Student: The target is a Rieske domain-containing protein from Nitrospinota.

Target sequence: MSIIKISELADAPGEGQGRKIHFEHPFTYYRYDIALFKAGDKYYAITDACKHCGGSLGRGRLEGLLAYCSAEDHPWNIKTGVYKFDRTRVLPTYNVSAEPDGLYINI

Starting antibody Fv: VH: QVQLQQSGAELARPGASVKLSCKATGYTFTKFEIQWVKQRPGQGMEWIGAIRPGSGSTRYTQKFKGKATLTADKSSSTAFMQLRSLASEDSAVYYCARDYDPYDVASFAYWGQGTTLTVSS VL: QAVVTQESALTTSPGETVTLTCRSSTGALTKLSNVNWVQEKPDHLFTGLIGGMSNRFPGVPARFSGSLIGDKAALTITGAQTEDEAIYFCALLIDPIWVFGGGTKLTVL

Predicted structure:
Amino acid sequence: MSIIKISELADAPGEGQGRKIHFEHPFTYYRYDIALFKAGDKYYAITDACKHCGGSLGRGRLEGLLAYCSAEDHPWNIKTGVYKFDRTRVLPTYNVSAEPDGLYINI
Amino acid sequence: QVQLQQSGAELARPGASVKLSCKATGYTFTKFEIQWVKQRPGQGMEWIGAIRPGSGSTRYTQKFKGKATLTADKSSSTAFMQLRSLASEDSAVYYCARDYDPYDVASFAYWGQGTTLTVSS
Amino acid sequence: QAVVTQESALTTSPGETVTLTCRSSTGALTKLSNVNWVQEKPDHLFTGLIGGMSNRFPGVPARFSGSLIGDKAALTITGAQTEDEAIYFCALLIDPIWVFGGGTKLTVL
């Protein structure tokens, strides 16, 4: 697990908003698409690709802690990663920390 | 404190339409989906569909697509189900129900008292 | 189409432990299956009991518990009471719709 900067504070999503972020892990070279959200003055990071249909969570809508994918409106809990209509479906989530110079994830 | 108050009994003729209501009190109406269930004597329980009142988005069991239309009025905290082209098999008791938690997996925690619909010629 | 099967009727006595079961035609249930148990008392009075297989809703008496037994969901009433005489439905969430069992009439004599 590494702590990686994924956003400048100026580029961070606002309350109730999300963004899709693409990056390559500096250590493993694995490529990630991460959906980053702000809800209740806290940041949440989750895998961006909807496991159900491949739509983007970061480009979809957010209602409280439920992110709806952009393609088929499938609801995912951004805190737990769990799909609302089948809890056997779970997306990886990542802890986000806000620092003076940006947002970091532990990935 | 969560209450789902349904409209009174309905009597209708074949071919007509009816609109049933479910008034929600004791919570933030737009945070929770409202689900609708049909119960016929001896036929058990059938899930019709659900609506998220905040966005208006709906989902239905295939059997009820075209038969039922779910809507919500945020200003009155009321969900509605319209049933069209009524036939004798639409005679039933209809319930609305709500999830326990708005973000956790779906559930049937709270129930309305039901509305009896009778379709007779 | 999925079919959810329950015992049609069971009889118990006050103080006894009784277990109701709920089985899916689509395959074995697991601990992660979303199974709800709902109680219907006379005059169409519905009360949610259990969500998410085993999570008792607040205000539901502790004698009610949900579990997985083998490949079936189970509602166990430990120390049944006369007011527990009711019809019990299980509902299975099969994304994105619900399928109800036929209900079990529990008699407490």

Tutor: All the structures and binding changes here come from computation, and none is an experimental observation.

Student: Numbering sequentially along each chain, what does LC L32->V do?

Tutor: LC L32, in CDR-L1, rests against target R87 and T88 and makes a backbone hydrogen bond to R87. Predicted affinity falls. Valine keeps that bond and the T88 contact but stops packing against R87, and LC S33 loses its backbone bond to R87. The shorter side chain may support this target loop less well.

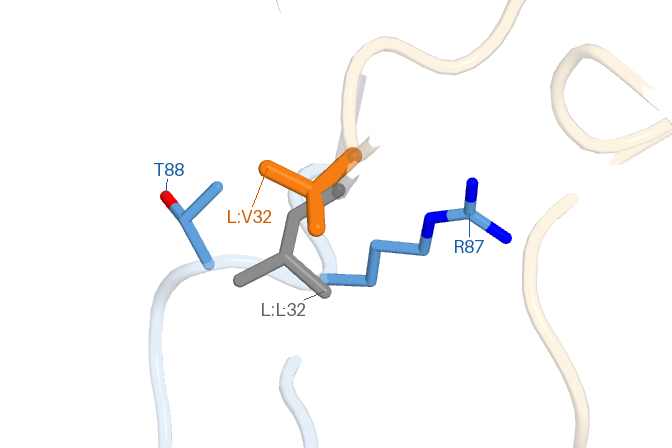
LC L32->V beside target R87 and T88, with the old side chain gray, the new one orange and target residues blue. Throughout, dashed lines are the polar contacts of just the one model drawn; only those that persist from model to model count as bonds in the text.

Student: What about HC P102->T?

Tutor: This CDR-H3 proline has a backbone hydrogen bond with target K84. With threonine, predicted affinity decreases. The bond survives, but neighboring HC Y103 loses contact with target L66. Proline's rigidity may help shape the loop.

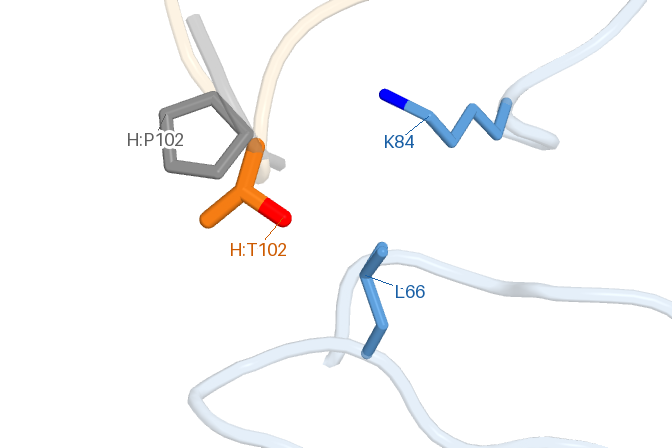
HC P102->T with target L66 and K84.

Student: And HC G54->N together with HC Y103->D?

Tutor: HC G54, in CDR-H2, has no lasting contact. HC Y103 lies across target G64, L65 and L66, with a backbone hydrogen bond to N77. Predicted affinity rises, making this the best design so far. The aspartate keeps the N77 bond and L65 contact and adds a hydrogen bond to the L65 backbone. The asparagine grazes target E63, and HC S57 now bonds to target D73. A small polar group may suit that exposed backbone better than a ring, but neither substitution can take the credit alone. Both carry forward.

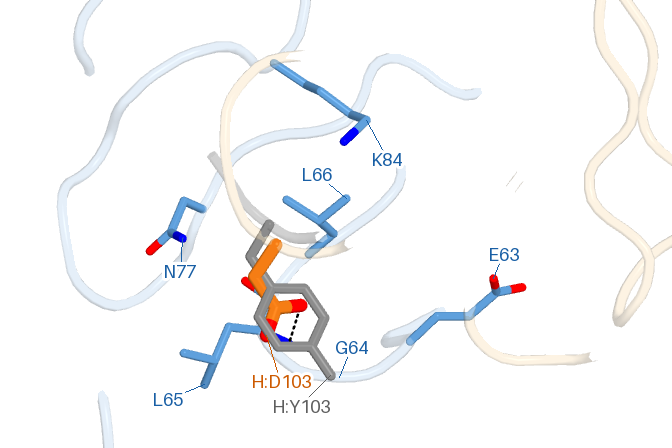
HC Y103->D near target G64, L65, L66 and N77.

Student: On that background, what happens with HC R59->H and LC M53->D?

Tutor: HC R59, in CDR-H2, lies against target F85, while LC M53, in CDR-L2, only brushes target R87. Predicted affinity falls sharply. Both new residues keep those contacts, and LC P96 also packs against F85, so the contacts don't explain the loss.

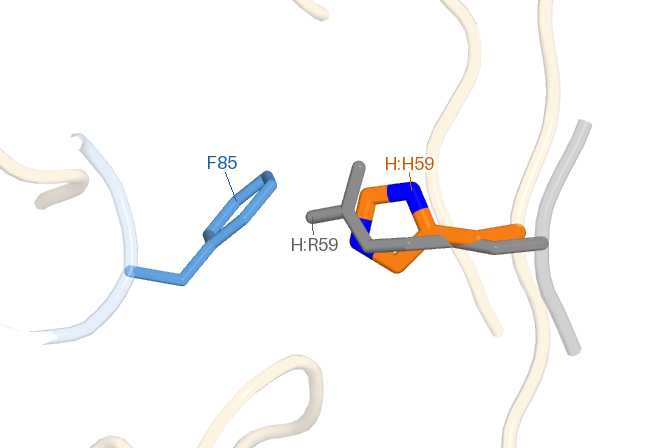
HC R59->H with target F85.

Student: How does HC R59->Y fare with LC D95->R?

Tutor: HC R59 contacts target F85. LC D95, in CDR-L3, hydrogen-bonds to target H52 and Y83 and sits against Y83 and F85. There is a large decrease in predicted affinity, and the complex cannot be modelled reliably. Swapping a short acceptor for a long, positive donor could disrupt those bonds, but either substitution may be responsible.

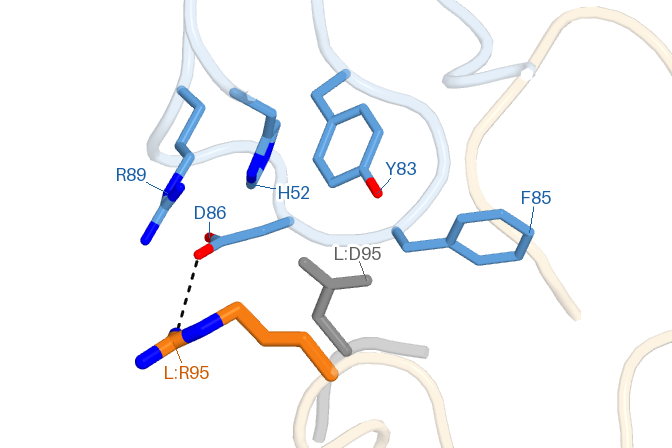
LC D95->R with target H52, Y83, F85, D86 and R89.

Student: What does HC A106->Y do?

Tutor: This CDR-H3 alanine nestles against target F85. Predicted affinity decreases steeply. Tyrosine leaves F85 and only skims target R87. HC P102 and D104 lose their backbone bonds to target K84, and HC D103 loses its bond to target N77. HC E33 gains a salt bridge to K84, and HC V105 settles against K84 and F85, without making up the loss. The ring probably doesn't fit and forces a rearrangement.

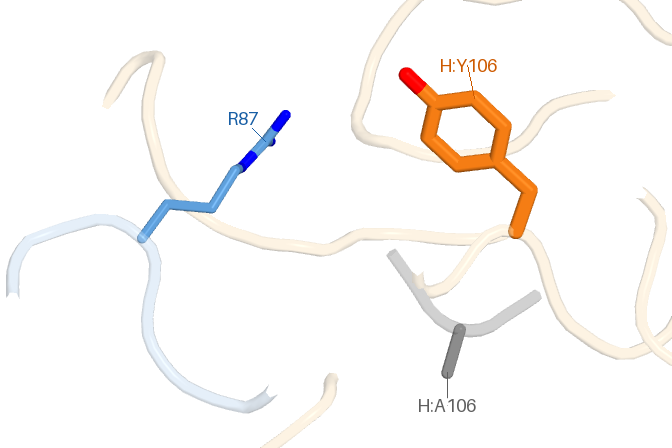
HC A106->Y near target R87, with the old binder overlaid on the new pose.

Student: And HC R52->G with HC A106->T?

Tutor: In the best design so far, HC R52 of CDR-H2 forms salt bridges with target E63 and D73, bonds to and rests on Y68, and sits near the like-charged R61. HC A106 touches target F85. The pair makes predicted affinity fall. Glycine holds none of arginine's contacts, and although threonine still meets F85, LC D95 lets go of target Y83. The missing side chain or crowding near F85 could each contribute.

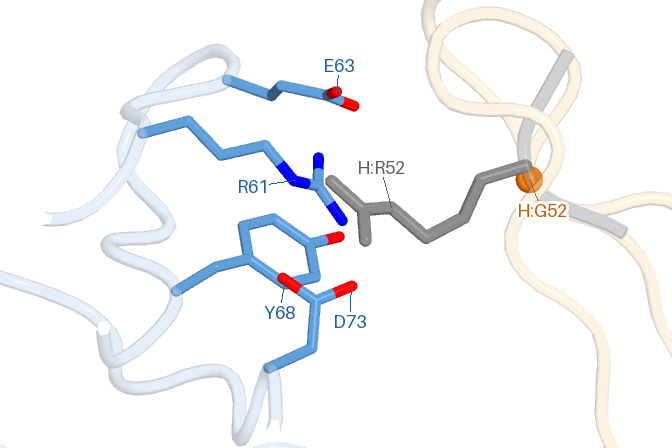
HC R52->G with target R61, E63, Y68 and D73.

Student: What about HC D99->S?

Tutor: HC D99, in CDR-H3, forms a salt bridge with target K84. Predicted affinity falls a long way. Serine makes no stable contact, and HC R52 loses its hydrogen bond to target Y68. As this is a lone substitution, it suggests that K84 needs a negative partner here.

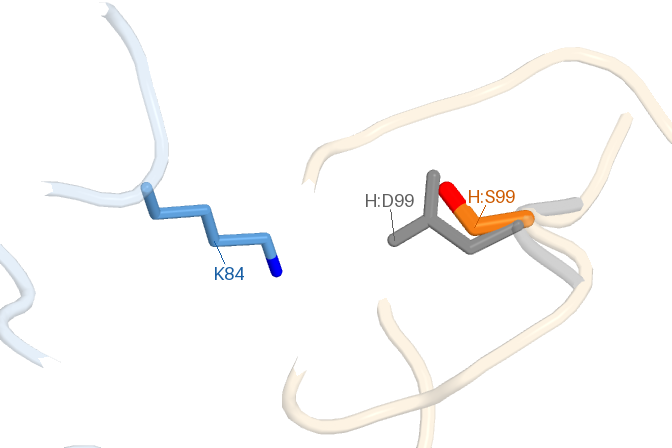
HC D99->S with target K84.

Student: What does LC L32->V do on the present background?

Tutor: The leucine still touches target R87 and T88, with its backbone bond to R87. This time predicted affinity decreases greatly. Valine retains all those contacts, so they don't account for the result, though leucine is favored on both backgrounds.

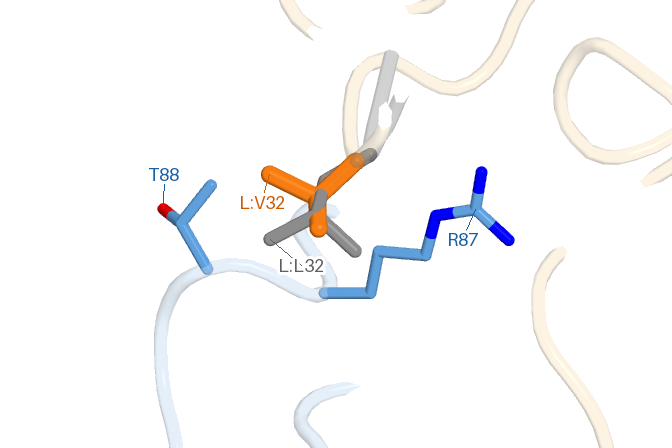
LC L32->V with target R87 and T88.

Student: How about HC R59->K with HC P102->M?

Tutor: The arginine lies on target F85, and the proline has its backbone bond to target K84. Predicted affinity falls heavily, and no trustworthy bound arrangement emerges. Lysine keeps the charge but lacks arginine's flat end, while methionine may loosen the loop. Their effects can't be separated.

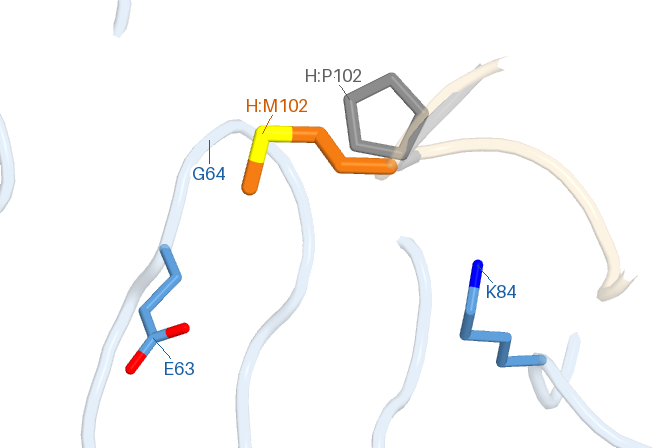
HC P102->M with target E63, G64 and K84.

Student: And HC S57->G with HC V105->P?

Tutor: HC S57, in CDR-H2, hydrogen-bonds to target D73, and HC V105, in CDR-H3, leans on target R87. Predicted affinity decreases. Glycine has no hydroxyl for D73, proline only grazes target K84 and R87, and HC R52 loses its bond to target Y68. Any of these losses could matter.

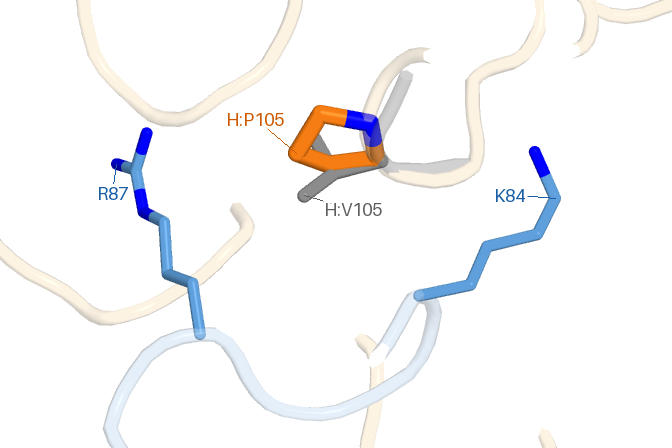
HC V105->P with target K84 and R87.

Student: What comes of HC D103->N with LC L32->T?

Tutor: HC D103 touches target L65, bonds to its backbone and makes a backbone bond to N77. LC L32 packs against target R87 and T88. The result is a fall in predicted affinity. Asparagine preserves the aspartate's contacts, whereas threonine keeps only the backbone bond to R87. Given the valine results, I suspect the loss of leucine, though removing the charge may also count.

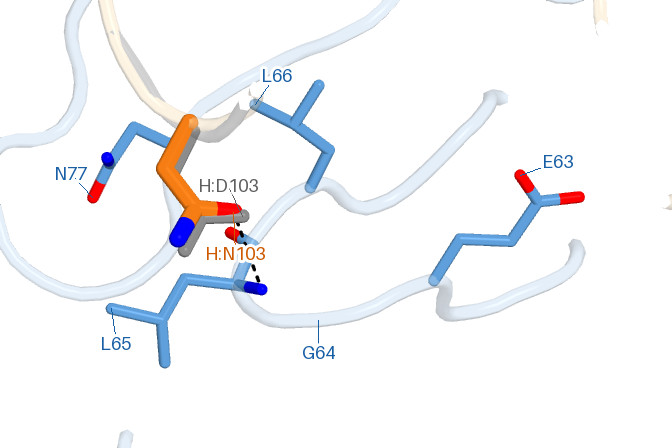
HC D103->N near target G64, L65, L66 and N77.

Student: What about LC D95->N and LC P96->T?

Tutor: LC D95 bonds to target H52 and Y83 and touches F85, which LC P96 just brushes. Predicted affinity falls. Asparagine makes no lasting contact, although threonine packs against F85 and HC A106 gains a backbone-to-backbone bond with target K84. A carboxylate may be the better acceptor for H52 and Y83, or losing proline may shift the loop.

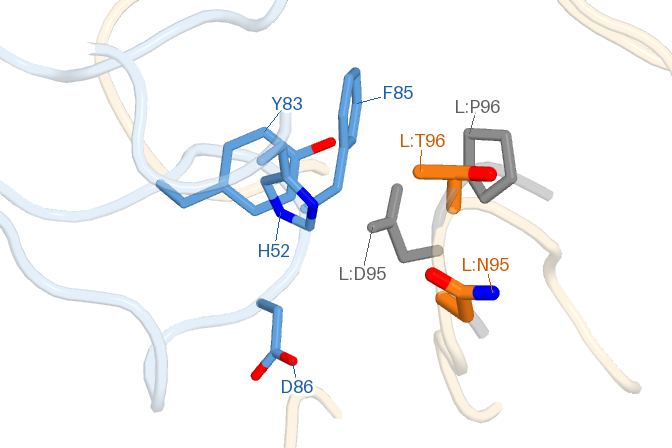
LC D95->N and LC P96->T with target H52, Y83, F85 and D86.

Student: And HC R52->H with LC M53->T?

Tutor: HC R52 engages target E63, Y68 and D73, close to the positive R61, and LC M53 skims target R87. Predicted affinity stays about level, so the best design so far stands. Histidine simply rests against E63, threonine still skims R87, and HC S55 now touches and hydrogen-bonds to R61. That gain, with less repulsion, may offset the lost salt bridges.

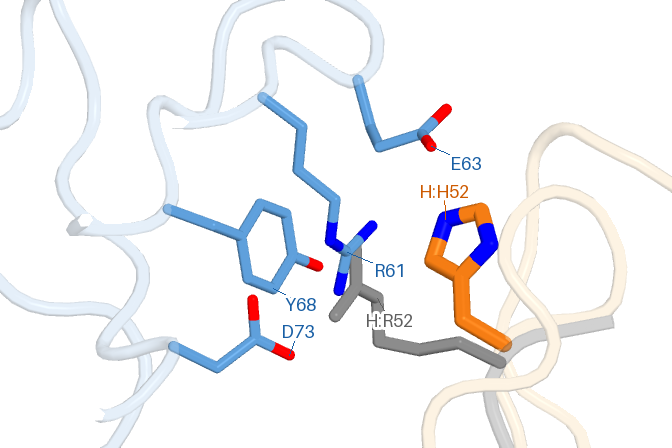
HC R52->H with target R61, E63, Y68 and D73.

Student: What does LC L93->Q do?

Tutor: This CDR-L3 leucine sits against target F85. Predicted affinity is essentially unchanged, and leucine stays. Glutamine meets F85 too, suggesting that a polar side chain of similar size can fill this space.

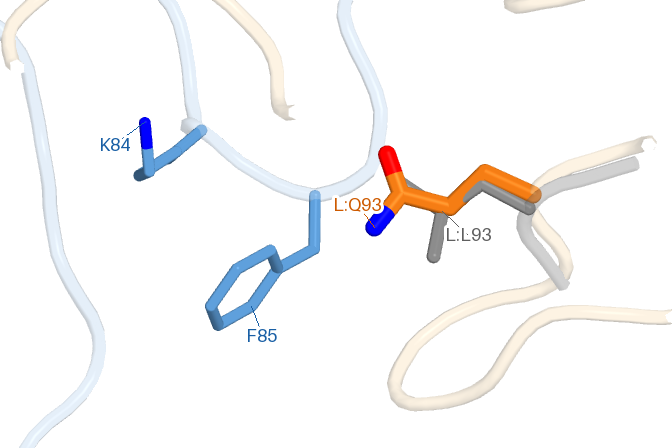
LC L93->Q with target K84 and F85.

Student: How does HC D99->E fare?

Tutor: The aspartate is the salt-bridge partner of target K84. Predicted affinity increases, and the glutamate carries forward in the new best design so far. The bridge persists, and HC S55 gains a hydrogen bond to target R61, although HC R52 loses its bridge to target D73 and comes near the like-charged K84. The longer acid may reach K84 more comfortably, which fits the serine result: the charge seems needed, and its placement can be tuned.

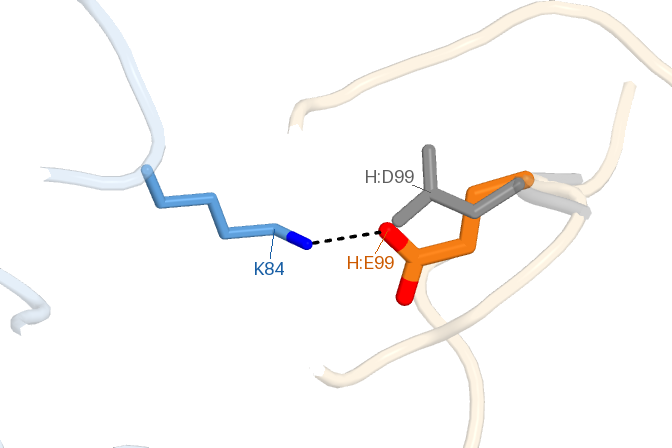
HC D99->E with target K84.

Student: What about HC R59->S?

Tutor: The arginine still lies against target F85. Predicted affinity decreases markedly. Serine makes no lasting contact and is probably too short. This substitution isolates the position, so losing arginine may also have contributed to the earlier paired results. Since the histidine design kept touching F85, contact alone may not suffice; arginine's flat, charged end can interact favorably with an aromatic ring.

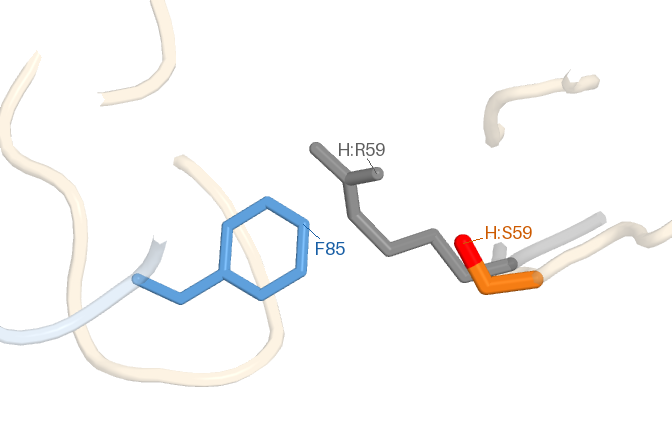
HC R59->S with target F85.

Student: And HC R59->F with HC D104->Q?

Tutor: HC R59 contacts target F85, and HC D104, in CDR-H3, makes a backbone hydrogen bond to target K84. Predicted affinity falls substantially. Phenylalanine finds no stable contact, and glutamine only grazes K84. HC N54 gains a bond to target E63, but HC S55 loses target R61 and LC D95 loses target Y83. Losing arginine could explain much of this, so the glutamine's share is uncertain.

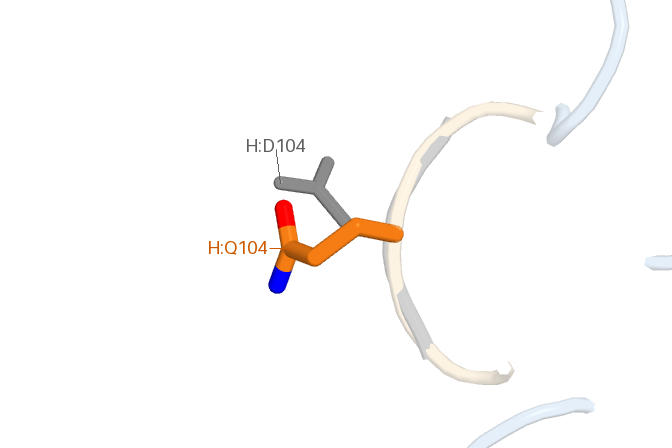
Close-up of HC D104->Q, with no target residue near enough to be drawn.

Student: Which design is best overall?

Tutor: The one combining HC G54->N, HC D99->E and HC Y103->D. Its predicted affinity is far higher than the starting design's, and its interface is modelled with confidence.

Final sequences: VH: QVQLQQSGAELARPGASVKLSCKATGYTFTKFEIQWVKQRPGQGMEWIGAIRPNSGSTRYTQKFKGKATLTADKSSSTAFMQLRSLASEDSAVYYCAREYDPDDVASFAYWGQGTTLTVSS VL: QAVVTQESALTTSPGETVTLTCRSSTGALTKLSNVNWVQEKPDHLFTGLIGGMSNRFPGVPARFSGSLIGDKAALTITGAQTEDEAIYFCALLIDPIWVFGGGTKLTVL

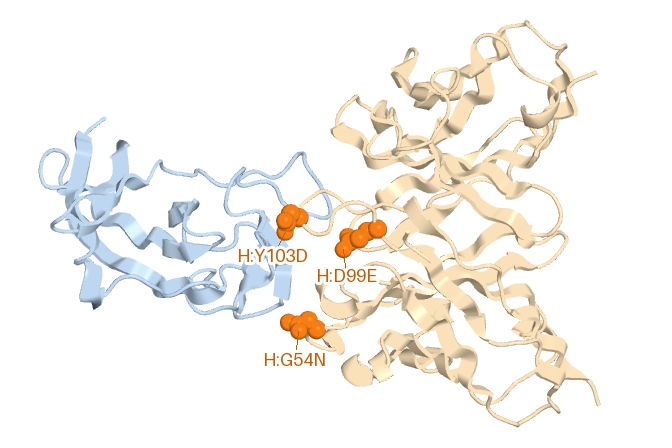
The whole final complex, with the target pale blue, the binder pale orange and side chains that differ from the start as orange spheres.

Student: So what does this target want from a binder?

Tutor: The predictions favor a close grip on the target loop from Y83 to T88. Target K84 wants an acid at HC 99, preferably glutamate, and takes backbone bonds from HC P102 and D104. Target F85 favors arginine at HC 59 and a small residue at HC 106, while LC 93 accepts leucine or glutamine. Target R87 and T88 favor leucine at LC 32, with HC V105 and light-chain backbone bonds also holding R87. Aspartate at LC 95 appears to suit target H52 and Y83, though that evidence comes from paired substitutions.

Toward the other edge, the predictions favor aspartate at HC 103, against the target L65 backbone, together with asparagine at HC 54 beside target E63. HC S55 and S57 offer hydroxyls to target R61 and D73, and HC 52 tolerates histidine in the pairing tried.

The predictions argue against removing the charge at HC 99, replacing HC R59 or P102, shortening LC L32, or putting a bulky ring at HC 106.